# A minibinder on the strand edge of muconolactone Delta-isomerase

The starting design was a 92-residue minibinder that laid one strand alongside a strand of its target, muconolactone Delta-isomerase, and rested a helix against a neighbouring target helix. All structures and binding outcomes described here were computed, and none was measured.

Target sequence: MEFLVRTENTLPPDTPDDVRESLRKGERERAMQLRESGILKRLWRVPGRNATIGLYEAADPAELHDALVSLPMWKWMDITVEALATHPQEKAP

Starting design: SKLSAKEIEEEAKEIVKKNPKLRSFKFKKNDDGSMILTWRYPPKGSKEKPLSKEKFVKELKKFAGKVDPKFAKKMLKSFVKIADKMAEEDKQ

Backbone model:
């Protein structure tokens, strides 16, 4: 199944810079692993917001959950998930 | 085979009992045949109230009545798994 995942980061602005940098580094590293495994298919930034849109592929919502929880910034993310179905136009004649 | 209303209610109650952190769960089938299935994870420190048990059960019944029964059962089991995982995560 494919899932469109919107995340907005709510990390407190008073978070120490070294903690913020460590979290950002870990987030990038984990996202790279998810891309290499094929779970995270594509990422977009949302201009003007501290937000990301990701296209995820997982067998079900429980596998998607495991991927999201594995992100270092998980607990500060405001996450909306939309399950996707194949559009009729994607089925060739 | 269709899932019974009793089976759906039992699964929904189990999800809510174990971990109500899923704040919104929404299924809608539009007149044009399109579907919306969404849920949300609120951030740490959110003051947003959890979805009421009645509303959660209502949304799950609507979902299960509008989709293929085999798919509905798979999705309900998956949300039960999420509830179990979140309850275990809260112990740590």
């Amino acid at each position: 199944m494919e899932f469109l995942v919107r995340t907005e980061n709510t990390l407190p602005p008073d978070t120490p810079d070294d903690v913020r940098e460590s979290l950002r580094k870990g987030e990038r590293e984990r996202a790279m692993q998810l891309r290499e495994s094929g779970i995270l298919k594509r990422l977009w930034r949302v201009p003007g917001r501290n937000a990301t849109i990701g296209l995820y592929e997982a067998a079900d919502p429980a596998e998607l959950h495991d991927a999201l929880v594995s992100l270092p910034m998980w607990k500060w993310m405001d996450i909306t998930v939309e399950a996707l179905a194949t559009h009729p136009q994607e089925k060739a004649p | 085979s269709k899932l019974s209303a009793k089976e759906i209610e039992e699964e929904a109650k189990e999800i809510v009992k174990k971990n109500p952190k899923l704040r919104s769960f929404k299924f809608k089938k539009n007149d044009d045949g399109s579907m919306i299935l969404t849920w949300r994870y609120p951030p740490k420190g959110s003051k947003e109230k959890p979805l009421s048990k009645e509303k959660f059960v209502k949304e799950l019944k609507k979902f299960a009545g509008k989709v293929d029964p085999k798919f509905a059962k798979k999705m309900l089991k998956s949300f039960v798994k999420i509830a179990d995982k979140m309850a275990e995560e809260d112990k740590q």

On the binder's second strand, L37, W39 and Y41 formed backbone hydrogen bonds with target A83, V81 and I79, respectively. The following loop carried P43 and K44 over target K75 and W76. The binder's third helix ran from target M1 across P61 and A62 to H65 and D66. Each variant introduced binder mutations into the current lead, the best-ranked design up to that point.

## The paired strand and its surroundings

The first variant combined W39->F with F79->K. The tryptophan had lain against target F3, P61 and V81, and the phenylalanine had also touched that proline. The predicted binding outlook was strongly negative relative to the start. No reliable bound arrangement emerged. Shrinking one aromatic group and putting a charge beside it probably spoiled a shared nonpolar patch, although the effects could not be separated.

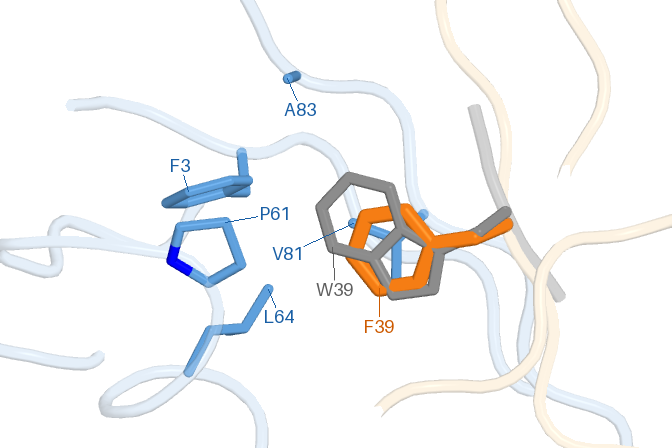
W39->F beside target F3, P61, L64, V81 and A83, with the old side chain in gray, the new one in orange and target residues in blue. Here and below, any dashes link polar atoms that lie close in one sampled model; a bond that most other predictions lack is treated as absent in the text.

R40->H and P43->Q altered an arginine that formed a salt bridge with target D78 and a proline that touched target T10, W76 and D78. This variant was expected to bind less tightly than the current lead. H40 met the aspartate through a hydrogen bond instead, Q43 kept the proline's neighbours, and binder S78 lost its hydrogen bond to the backbone of target A62. Giving up the charge pair or the proline's rigidity could have been responsible.

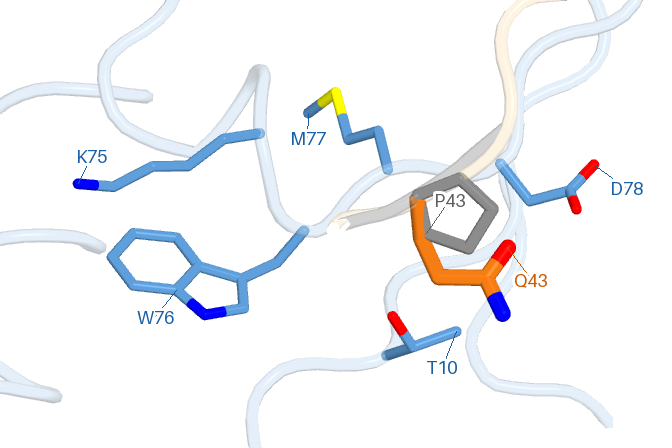
P43->Q with target T10 and K75 through D78.

S24->A and P42->A came next. The serine, on the first strand, had no lasting target contact, and the loop proline only grazed target M77. On this prediction, the pair would make binding stronger, and the variant became the current lead. Neither alanine added a contact. Binder R40 gained contact with target T80, while binder Y41 and E89 lost their hydrogen bonds to target H65 and binder K85 drew away from it. These contacts did not explain the gain.

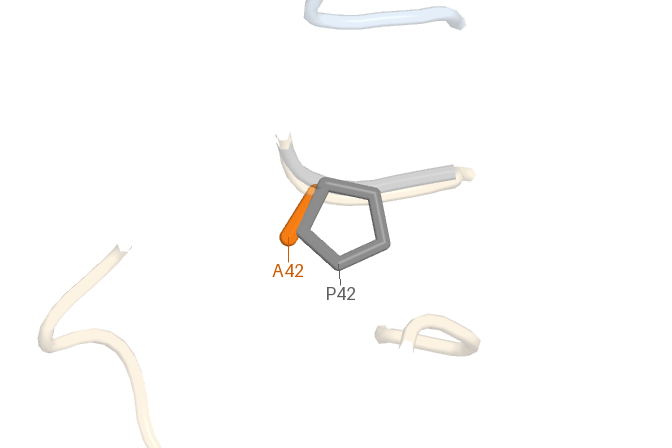
P42->A, with no target residue near enough to be drawn.

Y41->V was paired with S78->Q. The tyrosine had rested on target W74 and I79, and the serine, in the third helix, on target D60 and P61. Predicted binding strength seemed far lower than for the current lead. V41 kept the backbone hydrogen bond but lost the side-chain packing. Q78 retained the serine's neighbours, yet binder F71 and F79 left target M1 and P61, despite new contacts elsewhere. Valine may have been too short, and glutamine too bulky for the helix to sit closely.

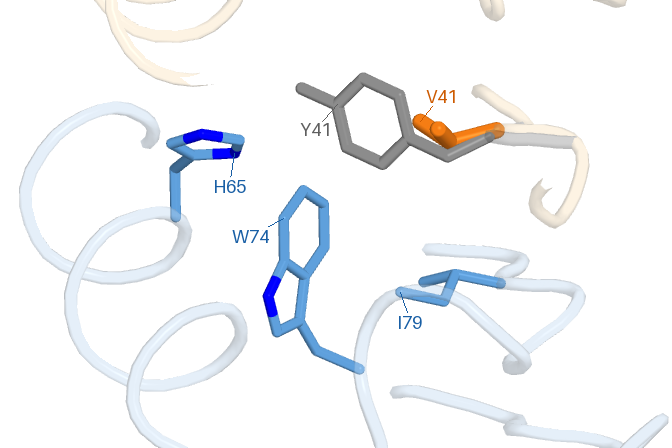
Y41->V with target H65, W74 and I79.

## The helix face and the patch beside it

V57->A changed a second-helix residue with no steady target contact, while K85->R changed the salt-bridge partner of target D66. The pair was best thought of as neutral for predicted binding and was not carried forward. A57 stayed out of the interface, and R85 preserved the bridge while adding a hydrogen bond to the backbone of target A62. Either positive side chain apparently suited the aspartate.

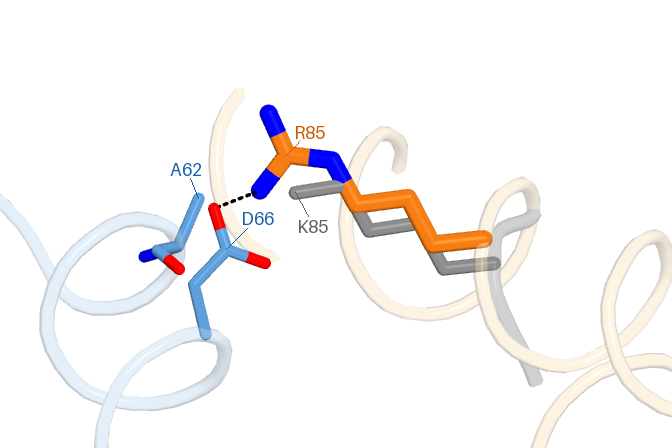
K85->R with target A62 and D66.

W39->Y and S78->R replaced the tryptophan, which in this lead touched target F3, P61, V81 and A83, and the serine beside target D60 and P61. Where these mutations were made, modelled affinity slipped. Y39 held on to target V81 alone. R78 reached target A62 and formed a salt bridge with target D60, but the new charge pair apparently could not offset the smaller ring's lost coverage or the arginine's own bulk.

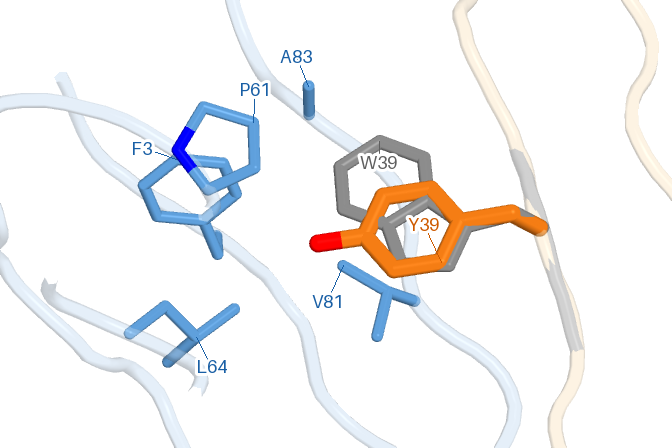
W39->Y with target F3, P61, L64, V81 and A83.

## The loops around target W74 to D78

P43->F and F71->V changed the proline against target T10, W76 and D78 and the phenylalanine against target M1. The computed binding outlook was negative compared with the current lead. F43 added contact with target M77, but V71 had no stable partner and binder S78 moved off target D60. A larger loop residue perhaps failed to repay the loss of proline's constraint and of the ring on the methionine.

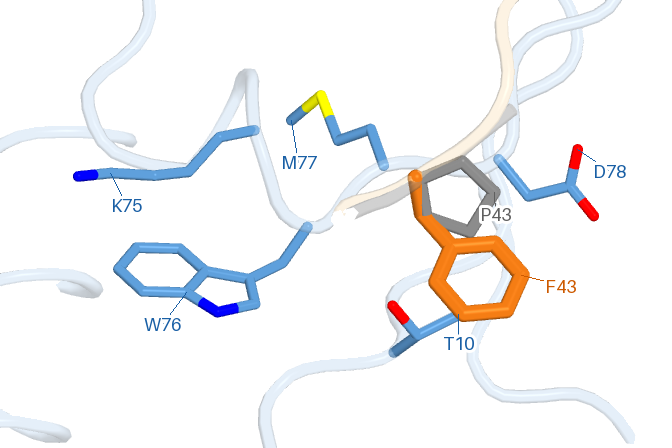
P43->F with target T10 and K75 through D78.

P43->E altered the same proline, this time with K81->M at a residue touching target A62. The variant was predicted to hold the target less tightly than the current lead. M81 maintained the lysine's contact. E43 still met target T10 and W76, but brought a negative charge close to target D78, making repulsion a plausible cost. The poorer results with glutamine, phenylalanine and glutamate suggested a preference for proline, though each had come with another mutation.

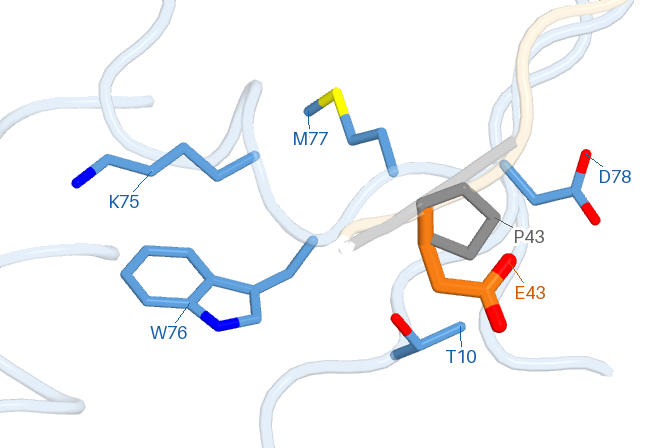
P43->E with target T10 and K75 through D78.

K21->R and Y41->L changed a loop lysine that only brushed target K75 and the tyrosine lying on target W74 and I79. On this prediction, binding would be stronger, and both mutations joined the earlier alanines in the current lead. R21 lay along target W74 and K75 and hydrogen-bonded to the backbone of target W74 and M77. L41 kept the tryptophan contact and the strand pairing, and binder S78 gained a hydrogen bond to target D60. Arginine may have secured the loop, or leucine may have fitted more easily while still reaching farther than valine.

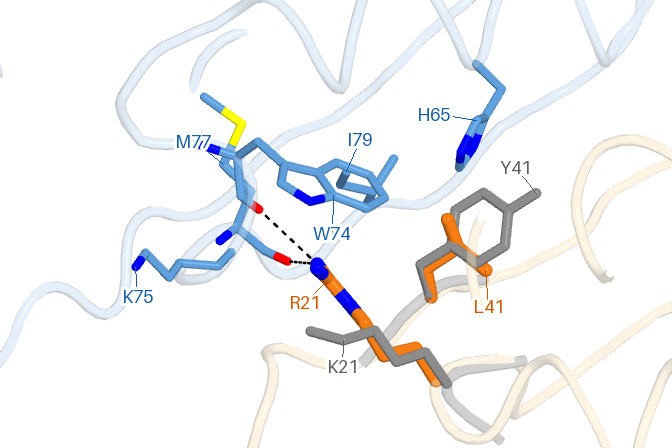
Y41->L and K21->R with target H65, W74, K75, M77 and I79.

R21->V then replaced that backbone-bonding arginine, and F79->K replaced the ring on target P61. Computed binding strength appeared much lower than for the current lead. The binder could not be placed on the target with confidence. The same had happened in the other variant containing F79->K, which pointed to a poorly tolerated charge in the nonpolar patch without clearing the valine.

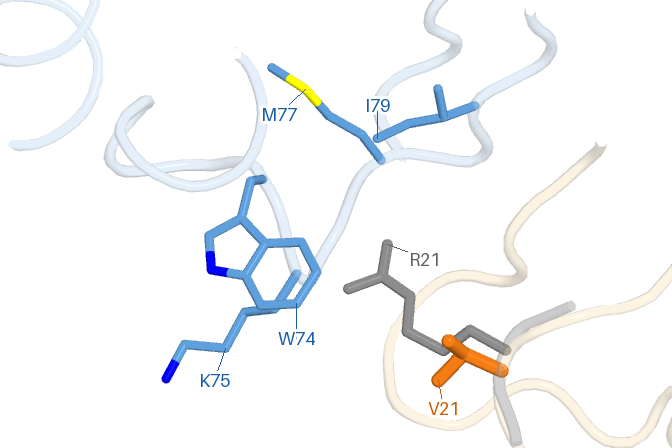
R21->V with target W74, K75, M77 and I79.

## The seat on target P61 and its margins

F71->L and F79->I exchanged the rings on target M1 and P61 for aliphatic side chains. The pair amounted to a large downgrade in predicted binding. Neither new residue held a steady contact, binder L37 and L41 lost their packing on target A83 and W74, and the hydrogen bond to target D60 disappeared. Hydrophobic character alone seemed insufficient, and the size and shape of one or both rings probably helped seat the binder.

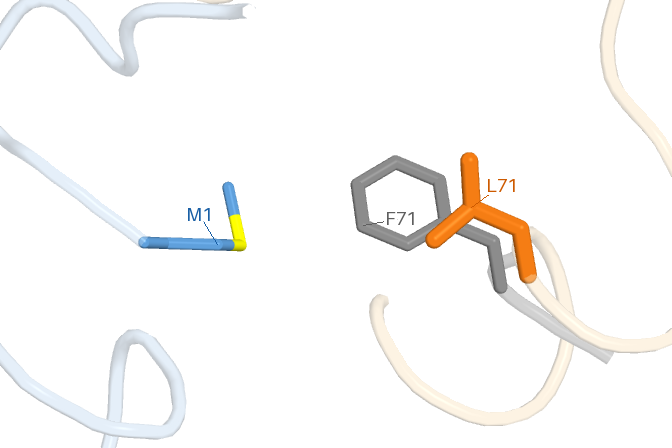
F71->L with target M1.

L41->Y restored tyrosine where leucine touched target W74, while S78->E replaced the serine hydrogen-bonded to target D60. With these mutations, predicted affinity fell below that of the current lead. Y41 regained side-chain contact with target I79. E78 bonded to the backbone of target A62 but set its charge beside the aspartate, and binder F79 lost target P61. Repulsion or crowding at the helix was a likely contributor, though the tyrosine may also have mattered.

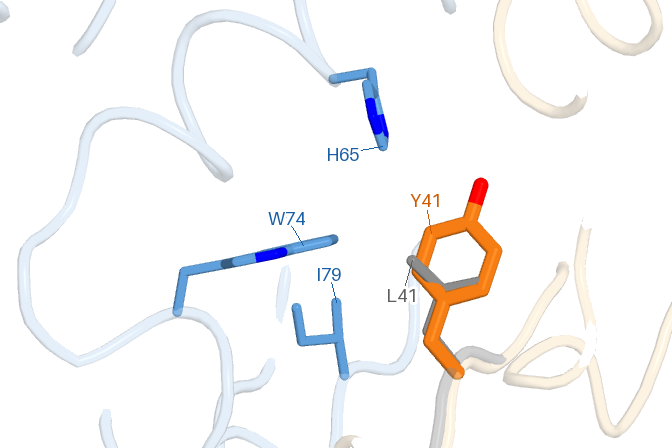
L41->Y with target H65, W74 and I79.

L37->S and S78->Q changed the leucine against target A83 and the serine against target D60 and P61. The modelled binding outlook was sharply negative. S37 retained only the backbone hydrogen bond. Q78 traded the bond to target D60 for one to the backbone of target A62, while binder F71 and M75 left target M1 and binder F79 left target P61. Both variants with glutamine here had dislodged the phenylalanines, consistent with a shifted helix.

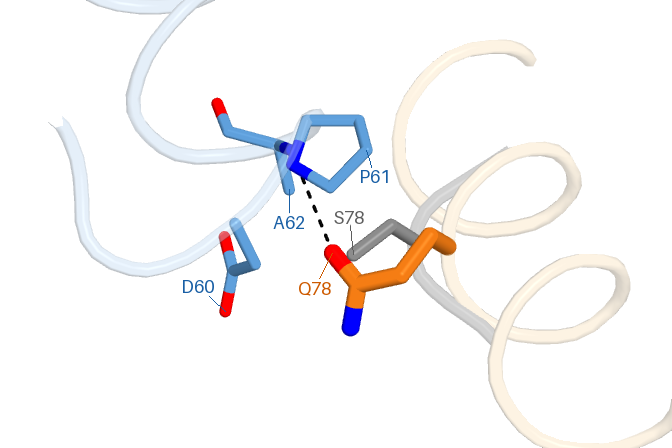
S78->Q with target D60, P61 and A62.

R21->K reverted the arginine bonded to the backbone of target W74 and M77, and I36->S changed a residue that scarcely reached target E82. This variant was expected to bind about as well as the current lead, which stayed in place. K21 touched target W74 without the hydrogen bonds, and S36 remained marginal. The arginine's bonds thus seemed dispensable, hinting that L41 had mattered more in the earlier gain, although no variant isolated it.

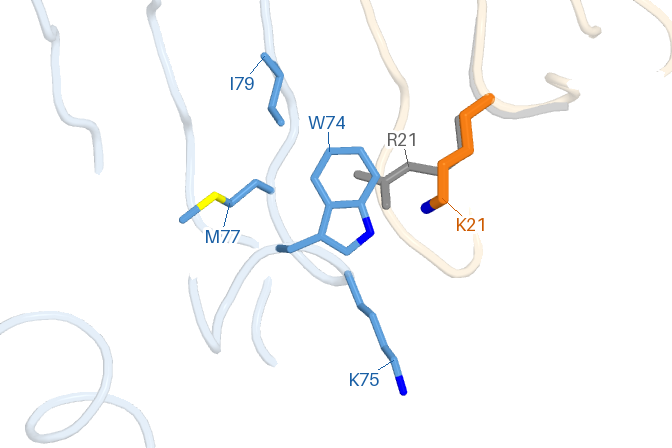
R21->K with target W74, K75, M77 and I79.

K44->S and S78->M replaced a lysine that rested on target K75, backbone bonded to backbone, and the serine bonded to target D60. By this prediction, the pair would make binding much weaker. S44 preserved the lysine's contacts, whereas M78 stayed against target D60 and P61 without the hydrogen bond. Replacing a small polar group with a long nonpolar one was the likelier cause.

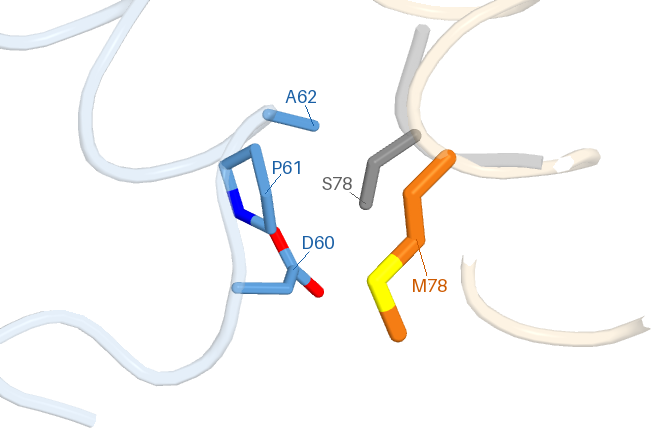
S78->M with target D60, P61 and A62.

K44->E and K85->N changed the lysine on target K75 and the lysine paired with target D66. Predicted binding strength seemed level with the current lead, and neither mutation was kept. E44 maintained the loop contacts, while N85 gave up the salt bridge and hardly met the aspartate. Neither lysine appeared essential, though opposing effects could have cancelled. Binder S78 also lost its hydrogen bond to target D60, suggesting that serine's small size counted for more than that bond.

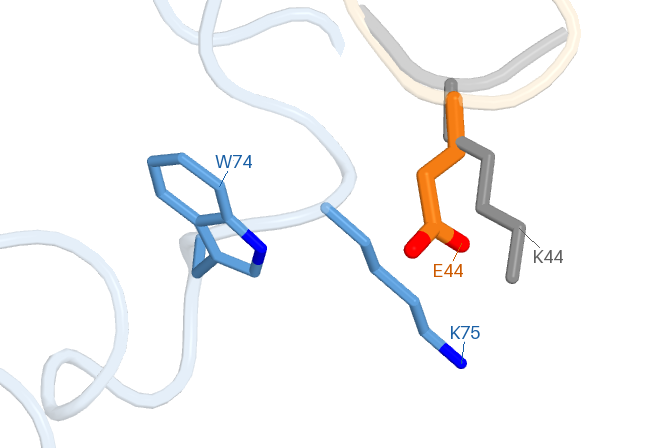
K44->E with target W74 and K75.

## The interface as a whole

The best design carried K21->R, S24->A, Y41->L and P42->A. It was predicted to bind far better than the start, with a confidently modelled interface.

Final design: SKLSAKEIEEEAKEIVKKNPRLRAFKFKKNDDGSMILTWRLAPKGSKEKPLSKEKFVKELKKFAGKVDPKFAKKMLKSFVKIADKMAEEDKQ

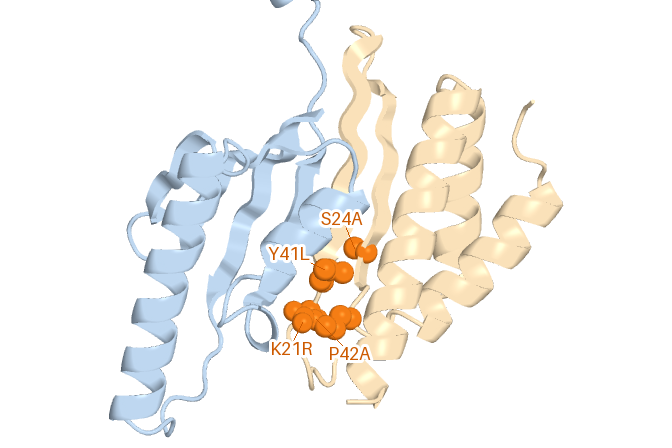
The final complex, with the target in pale blue, the binder in pale orange and the side chains that differ from the start as orange spheres.

Because mutations came in pairs, the preferences at single positions remained inferences. The predictions favored a binder strand paired with target I79 to A83, with L37 on target A83, a broad W39 covering target F3, P61 and V81, and a medium-sized nonpolar L41 reaching target W74. They favored keeping R40 opposite target D78 and proline at binder position 43, along with the alanine pair at 24 and 42, whose benefit the contacts left unexplained. On the binder's helix, they favored aromatic F71 and F79 over target M1 and P61, and a small serine at 78. Binder positions 21, 36, 44, 57 and 85 accepted at least some change.

The choices to avoid, on these predictions, were a charge at binder position 79, smaller side chains at 37, 39, 71 or 79, valine at 41, larger side chains at 78, and acidic residues facing target D60 or D78.